How can a binder grip a surface where oily side chains lie right beside charged ones? Covering leucines and methionines is generally favorable, but covering a glutamate or lysine strips away water that a polar partner must replace. A largely helical site on the putative catalytic core domain-containing protein of the MazG NTP pyrophosphohydrolase type, from Actinomycetes, poses this problem. Every structure and binding effect here is computed, not measured.

Target sequence: MTDDSTWETVERLKQWLDDNDGLALEMAPVMRLLKLQEEIGEAAQATMGALGANPRKGKSHTWEDAEAEVCDVILSGMVLLATLTPHAAKRFEERLGIIAERSLVANP

Starting nanobody (VHH): QLQLVESGGGLVQAGGSLRLSCTASGSAKAMGWFRQGPGKEREFVAVIAVKFGTTYYVDSVKGRFTISRDNAKNTLYLQMNSLKSEDTAVYYCAAVKNLLVWKFYWGKGTRVTVSS

This is the structural model for those sequences.
Amino acid sequence: MTDDSTWETVERLKQWLDDNDGLALEMAPVMRLLKLQEEIGEAAQATMGALGANPRKGKSHTWEDAEAEVCDVILSGMVLLATLTPHAAKRFEERLGIIAERSLVANP
Amino acid sequence: QLQLVESGGGLVQAGGSLRLSCTASGSAKAMGWFRQGPGKEREFVAVIAVKFGTTYYVDSVKGRFTISRDNAKNTLYLQMNSLKSEDTAVYYCAAVKNLLVWKFYWGKGTRVTVSS
Repeated sequence: MTDDSTWETVERLKQWLDDNDGLALEMAPVMRLLKLQEEIGEAAQATMGALGANPRKGKSHTWEDAEAEVCDVILSGMVLLATLTPHAAKRFEERLGIIAERSLVANP
Repeated sequence: QLQLVESGGGLVQAGGSLRLSCTASGSAKAMGWFRQGPGKEREFVAVIAVKFGTTYYVDSVKGRFTISRDNAKNTLYLQMNSLKSEDTAVYYCAAVKNLLVWKFYWGKGTRVTVSS
């Protein structure tokens, strides 16, 4: 999904978050999981709003809003992975390879 | 300036139950309970996300403790059942206003003592 500079930036962001929480590094996985779950909810609201799924409200969101929320989901997931392992980029690449083999090569 | 006021602590025999309460002076994105036993560091017990209601517990309390929230009263609860001596601690209510930048707001704590 991303190159080394993207993961380097994610690691810097994760470190900044660690430095600013002050009290509960053991809580970081839980709090970052809660943040990811919040972002998924926001992405769902934005997508439904862009589709105009509530007739009374019409289109309350644009597709650009939905894209921004999906980016936040991805970023939150990357920060969580970087919280769980110092090898986040490698772990993601390994997982991506497994899925790509399963889906794109074995079942084209 | 989020203020948190705990209540409900006390002395209880092993196997007993207590319910802790925490009333918040304003809105939060998540609220939870921590505890600090004698000579130990403060440790996480349970958390609830306010908007979607998601809960997480430390393994040592799963099945025994239940975190819940009354939105109308802006009050957090911890129902503690099947108490053990290792649950003896000062219990702190905690809250965050932002799930990205976690500035914790803390109550003053309520003491729970579990006697054998």

Numbering is sequential along each chain and follows no antibody scheme. All changes are in the binder, and each step is compared with the best design so far.

The starting design has no reliable placement on the target, so its contacts are unknown. What does F52L do in the second binding loop, CDR2?

Prediction: It ranks worse. Leucine keeps the position oily without the ring, but the binder remains unplaced, leaving no contacts to explain the result.

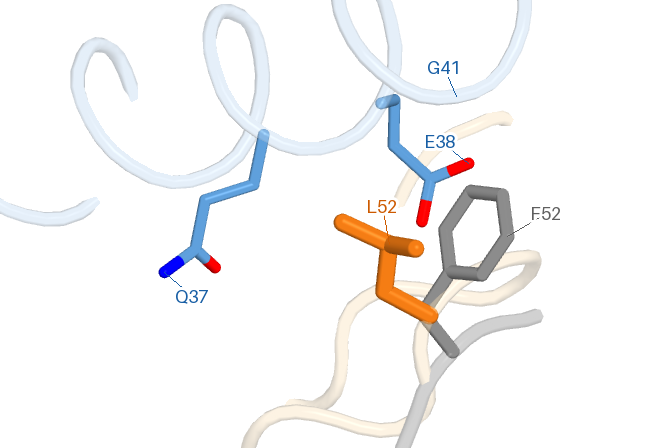
F52L near target Q37, E38 and G41, with the old side chain gray, the new one orange and target residues blue. Here and below, any dashes link polar atoms that lie close in one sampled model; some don't hold up in repeat predictions, and the text doesn't count them.

Binder A30, in CDR1, likewise has no known partner. How does the larger side chain of A30L fare?

Prediction: The change is predicted to be harmful. The model still finds no convincing arrangement, so the cause is unclear, and alanine stays.

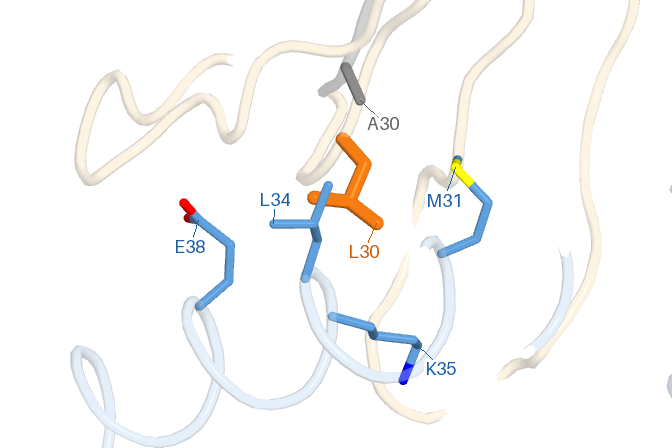
A30L with target M31, L34, K35 and E38.

L99I moves a branch closer to the backbone at a CDR3 position whose contacts are undefined. What follows?

Prediction: By the model, this variant is less likely to bind. Neither version settles on the target, so no structural reason can be given.

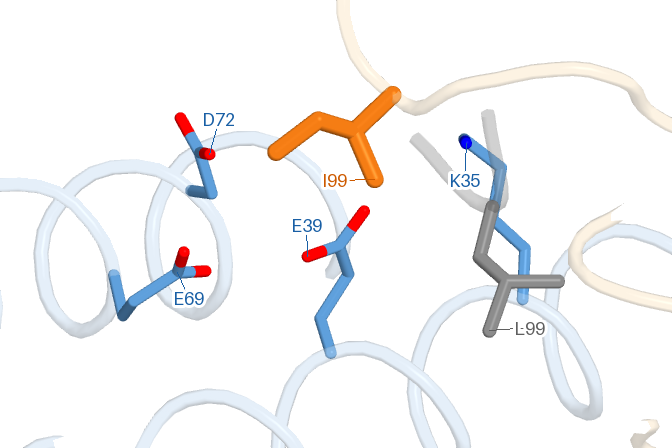
L99I, with the two binders overlaid, near target K35, E39, E69 and D72.

A49Y/T54W puts aromatic rings at two small CDR2 positions with no established partners. How does the pair compare?

Prediction: It ranks worse, and the starting design stands. The extra aromatic surface yields no dependable placement, and the effects of the two changes cannot be separated.

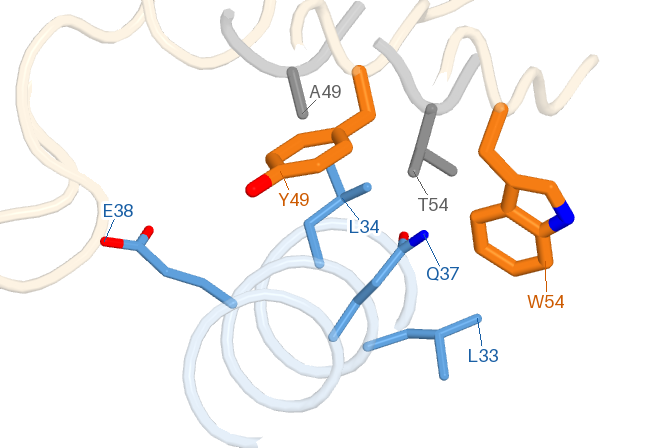
A49Y/T54W with target L33, L34, Q37 and E38.

Binder W102, in CDR3, has no assignable contacts either. What happens when W102V shrinks it?

Prediction: The design ranks far better, and W102V is carried forward. The binder now takes a definite position, with V102 against target L23 and M31. A compact nonpolar group suits these oily residues, and the bulky, rigid indole may have kept the loop from seating.

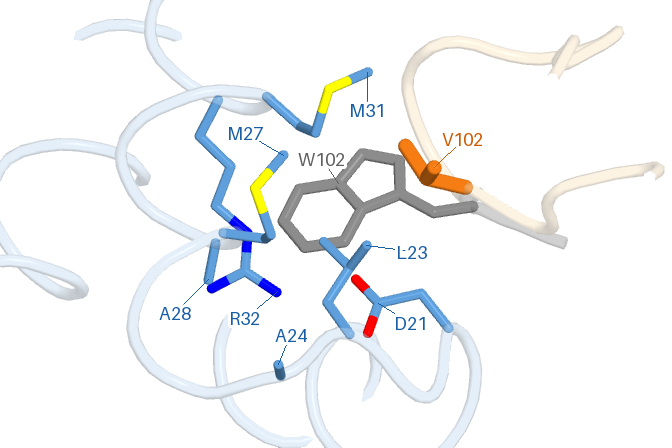
W102V with target L23, A24, M27, M31 and their neighbors.

Next door, binder V101 rests against target W16, N20 and D21. What is the effect of adding a carbon with V101L?

Prediction: The variant is expected to be a weaker binder. Leucine keeps those partners and reaches target L17, but binder Y56 loses target L33 and L34. The longer side chain may gain local contact by unsettling another part of the interface.

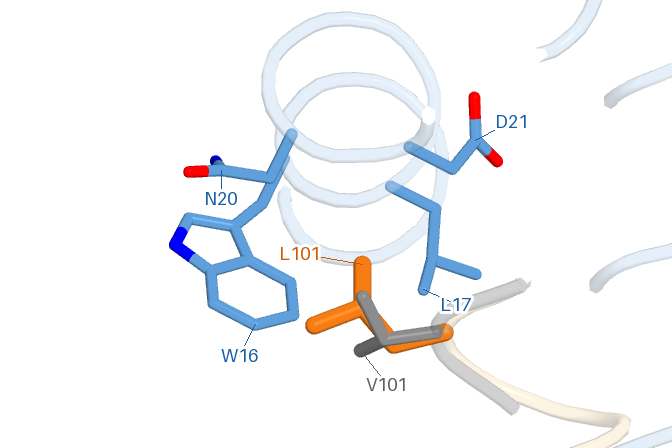
V101L with target W16, L17, N20 and D21.

In CDR2, F52 lies on target E38, G41 and E42, while binder T54 meets target L34 and Q37. What comes of F52D/T54S?

Prediction: The pair is expected to reduce affinity. D52 only grazes target Q37, to which S54 hydrogen-bonds. Binder K29 gains a salt bridge to target E38, and target L34 trades binder A49 for L99, but binder K51 loses its hydrogen bond to target Q45. Lost packing and an acid placed near glutamates are both plausible causes.

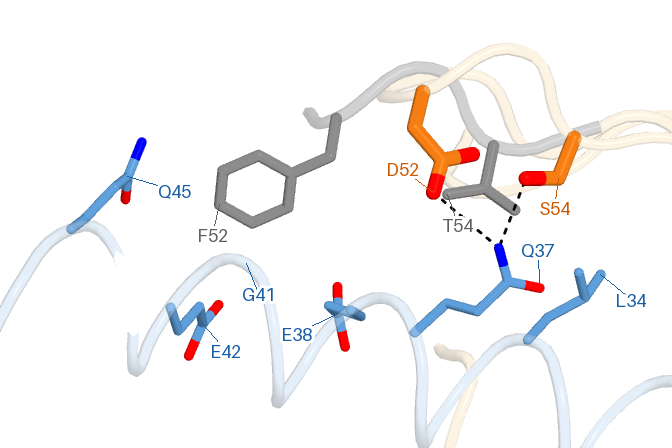
F52D/T54S with target L34, Q37, E38, G41, E42 and Q45.

Binder L100, in CDR3, touches target L17 and K35. How does the site respond to L100W?

Prediction: The change is predicted to be helpful and joins W102V in the best design so far. Tryptophan keeps both partners and extends to target V79, probably burying more nonpolar surface. Elsewhere, binder K29 pairs with target E38, and binder F52 and T54 gain contacts with target Q37. Binder F52 leaves target E38, and binder K51 loses its polar links to target E42 and Q45.

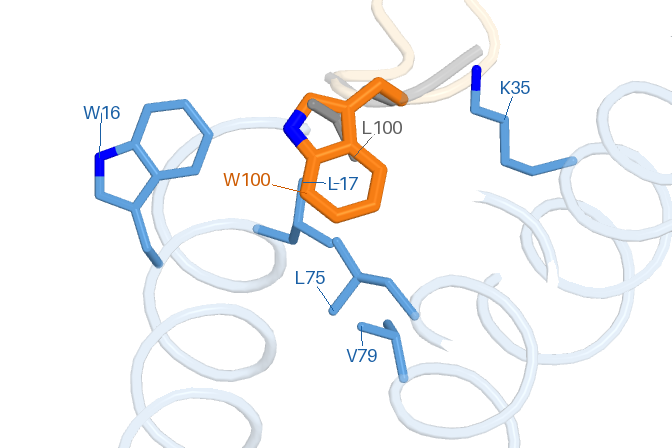
L100W with target W16, L17, K35, L75 and V79.

Binder L99 lies against target L34, K35 and E38, and binder V102 against target L23 and M31. What if L99E/V102D makes both acidic?

Prediction: By the model, binding becomes far less likely, and the binder can no longer be placed with confidence. Burying carboxylates against oily side chains is probably costly, and target E38 may repel E99, though neither change is tested alone.

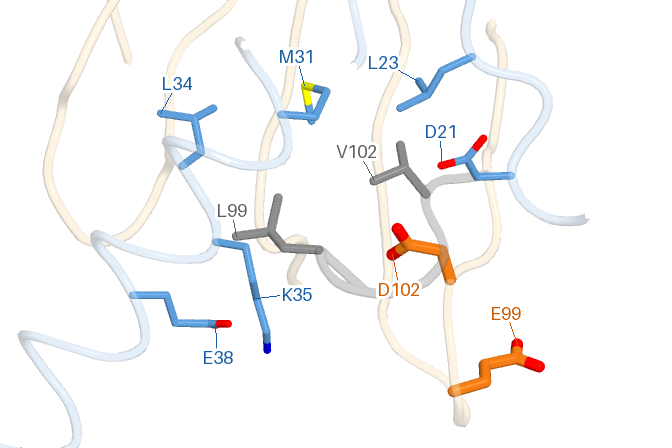
L99E/V102D in overlay, with target D21, L23, M31, L34, K35 and E38.

V102T keeps the shape of the valine that touches target L23 and M31, but swaps a methyl for a hydroxyl. Does that matter?

Prediction: It ranks worse, so valine stays. Threonine retains both partners and adds a backbone-to-backbone hydrogen bond with target G22, while binder Y56 gains target L33. These gains do not explain the decline; the cost of shielding a hydroxyl from water might.

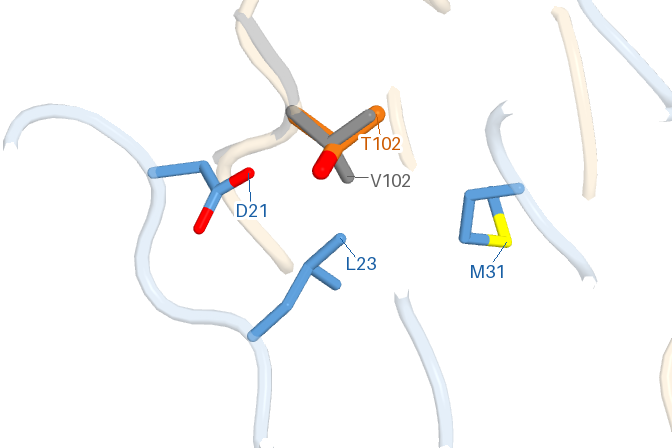
V102T with target D21, L23 and M31.

In the best design so far, binder F52 touches only target Q37. What does F52D do by itself?

Prediction: It is predicted to be harmless, ranking about the same, and is not adopted. Aspartate hydrogen-bonds to Q37, and binder V47 and T54 gain packing with target L34 and Q37, respectively, perhaps offsetting the lost ring. Because the background differs, this does not pin the earlier F52D/T54S result on serine.

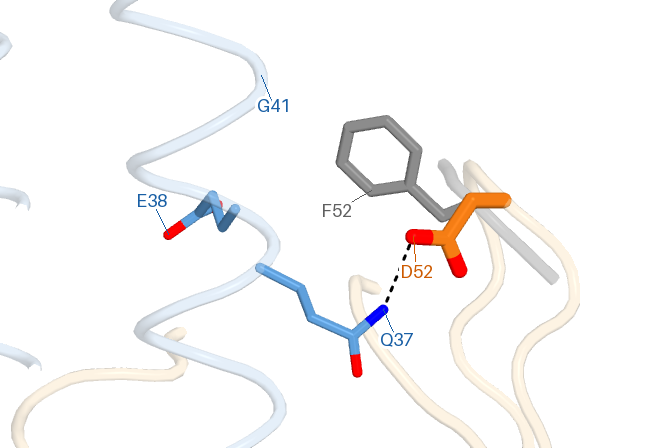
F52D with target Q37, E38 and G41.

Binder Y56, at the end of CDR2, touches target V30, while binder V102 still meets target L23 and M31. How does Y56L/V102R fare?

Prediction: The pair is expected to enhance affinity, and both changes are kept alongside W100. The binder shifts, bringing L56 onto target L33 and L34. R102 lies along target W16 and L17 and hydrogen-bonds to the backbone of W16 and D19.

Binder framework residues F34, F44 and V47 gain target L23, V30 and L34, respectively. Binder K29 loses its salt bridge, and target Q37 loses its packing with binder F52 and its hydrogen bond to T54. Broader oily contact and arginine's reach may outweigh those losses, but neither change can be credited alone.

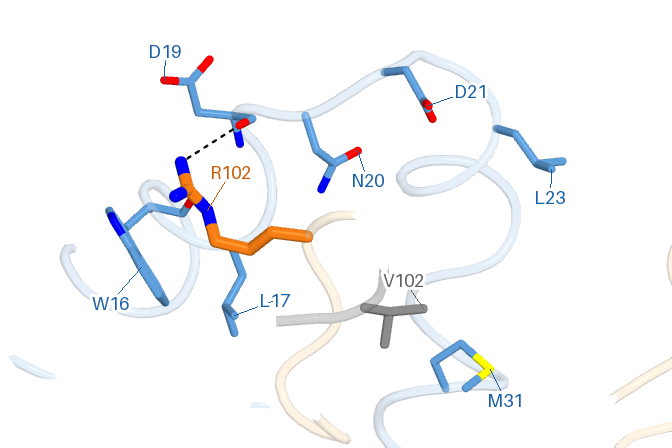
V102R with target W16, L17, D19, L23, M31 and their neighbors.

In this arrangement, K51 in CDR2 again forms a salt bridge with target E42, rests against it, and hydrogen-bonds to target Q45. What does K51S do?

Prediction: The result is expected to be a far weaker binder. Serine makes no lasting contact, binder F44 loses target V30, and binder L56 loses target L33. Lysine's length and positive charge probably secure this acidic edge and steady the packing beyond it.

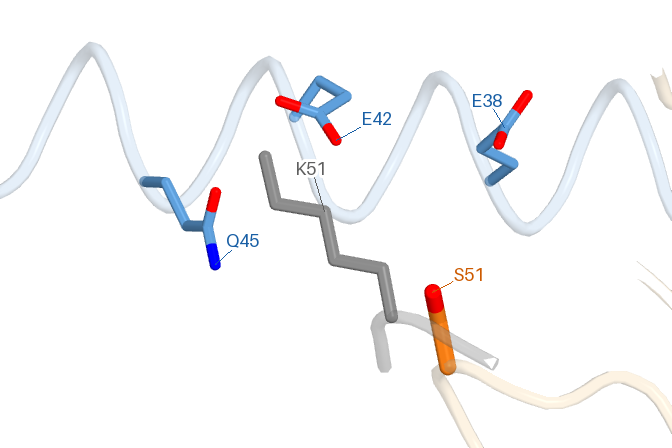
K51S with target E38, E42 and Q45.

Binder W100 now sits among target L17, K35, L75, S76 and V79. What happens on returning to leucine with W100L?

Prediction: The design ranks far worse. Leucine reaches only target L17 and K35, and target L23 exchanges binder F34 for F104. Together with the earlier L100W step, this suggests that the broad indole matters because it spans the distance to the target helix carrying L75 and V79.

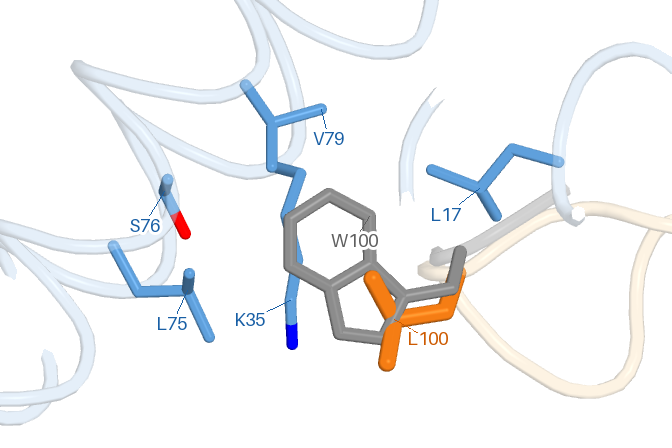
W100L with target L17, K35, L75, S76 and V79.

Binder A30 just brushes target L34, and F104 in CDR3 covers target A24 and M31. What is the effect of A30Y/F104L?

Prediction: The pair is predicted to be very harmful, leaving no trustworthy placement. Tyrosine may crowd the interface, leucine may cover the oily patch less well, or both.

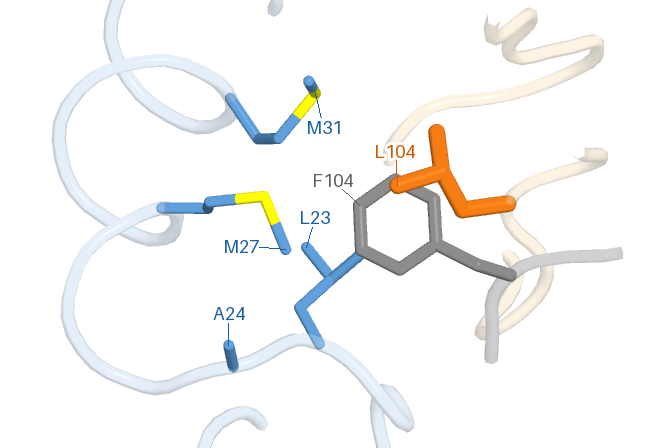
F104L with target L23, A24, M27 and M31.

V96, early in CDR3, touches target M31, and binder W100 still spans target L17, K35, L75, S76 and V79. How does V96I/W100L compare?

Prediction: This variant is far less likely to bind, by the model, and its position becomes uncertain. Losing tryptophan was already very costly alone, so the step says little about isoleucine except that it offers no rescue.

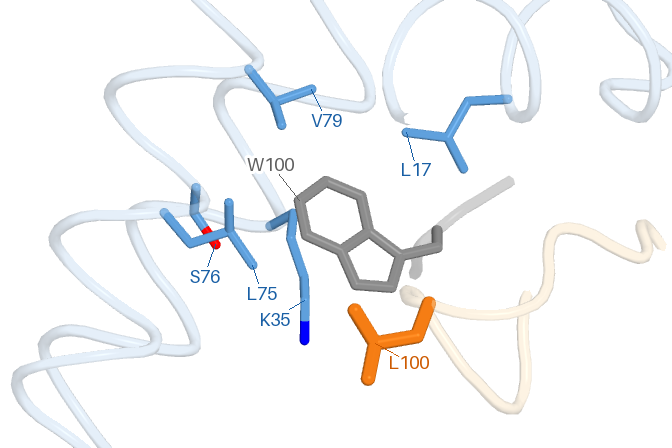
The W100L part of the pair, with target L17, K35, L75, S76 and V79.

Binder R102 leans on target W16 and L17 and hydrogen-bonds to the backbone of W16 and D19. What happens with R102K?

Prediction: Expected affinity is essentially unchanged, and arginine stays. Lysine makes the same contacts, suggesting that a long, flexible chain ending in a positive hydrogen-bond donor is enough here.

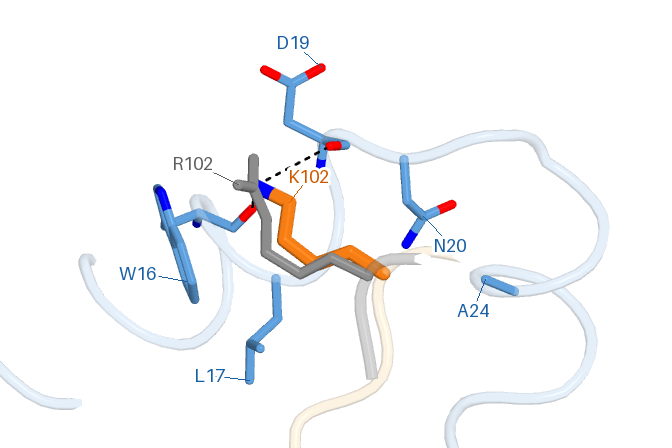
R102K with target W16, L17, D19, N20 and A24.

The best design overall carries Y56L/L100W/W102R relative to the start. It ranks far better than the starting nanobody, and its interface is predicted with moderate confidence.

Final sequence: QLQLVESGGGLVQAGGSLRLSCTASGSAKAMGWFRQGPGKEREFVAVIAVKFGTTLYVDSVKGRFTISRDNAKNTLYLQMNSLKSEDTAVYYCAAVKNLWVRKFYWGKGTRVTVSS

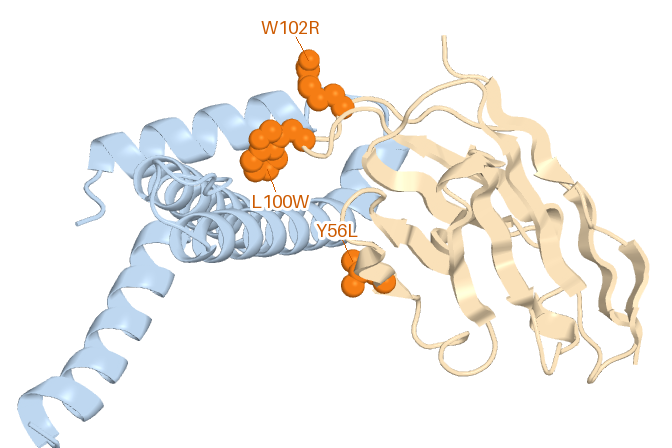
The whole final complex, with the target pale blue, the binder pale orange and the side chains that differ from the start as orange spheres.

The predictions favor a broad nonpolar interface with long, positive side chains at its edges. The clearest preferences are tryptophan at binder position 100, reaching from target L17 and K35 to L75 and V79, and lysine at 51, meeting target E42 and Q45. With leucine at binder position 56 against target L33 and L34, position 102 accepts arginine or lysine to reach the target backbone. In the earlier arrangement, where 102 faces an oily patch, valine is favored over threonine.

Nonpolar binder residues supply most of the remaining modelled contact: V96, V101 and F104 on target M31; F34, F44 and W106 across target L23, M27 and V30; V47 and A49 on target L34; and L99 along target K35 and E38. Binder F52 covers target E38, G41, E42 and Q45, so its earlier tolerance of aspartate may not carry over.

The predictions argue against shortening binder K51 or W100, keeping tryptophan at 102, making 99 and 102 acidic together, or combining A30Y with F104L. They also favor judging the whole interface, since V101L and V102T each add a local contact yet rank worse.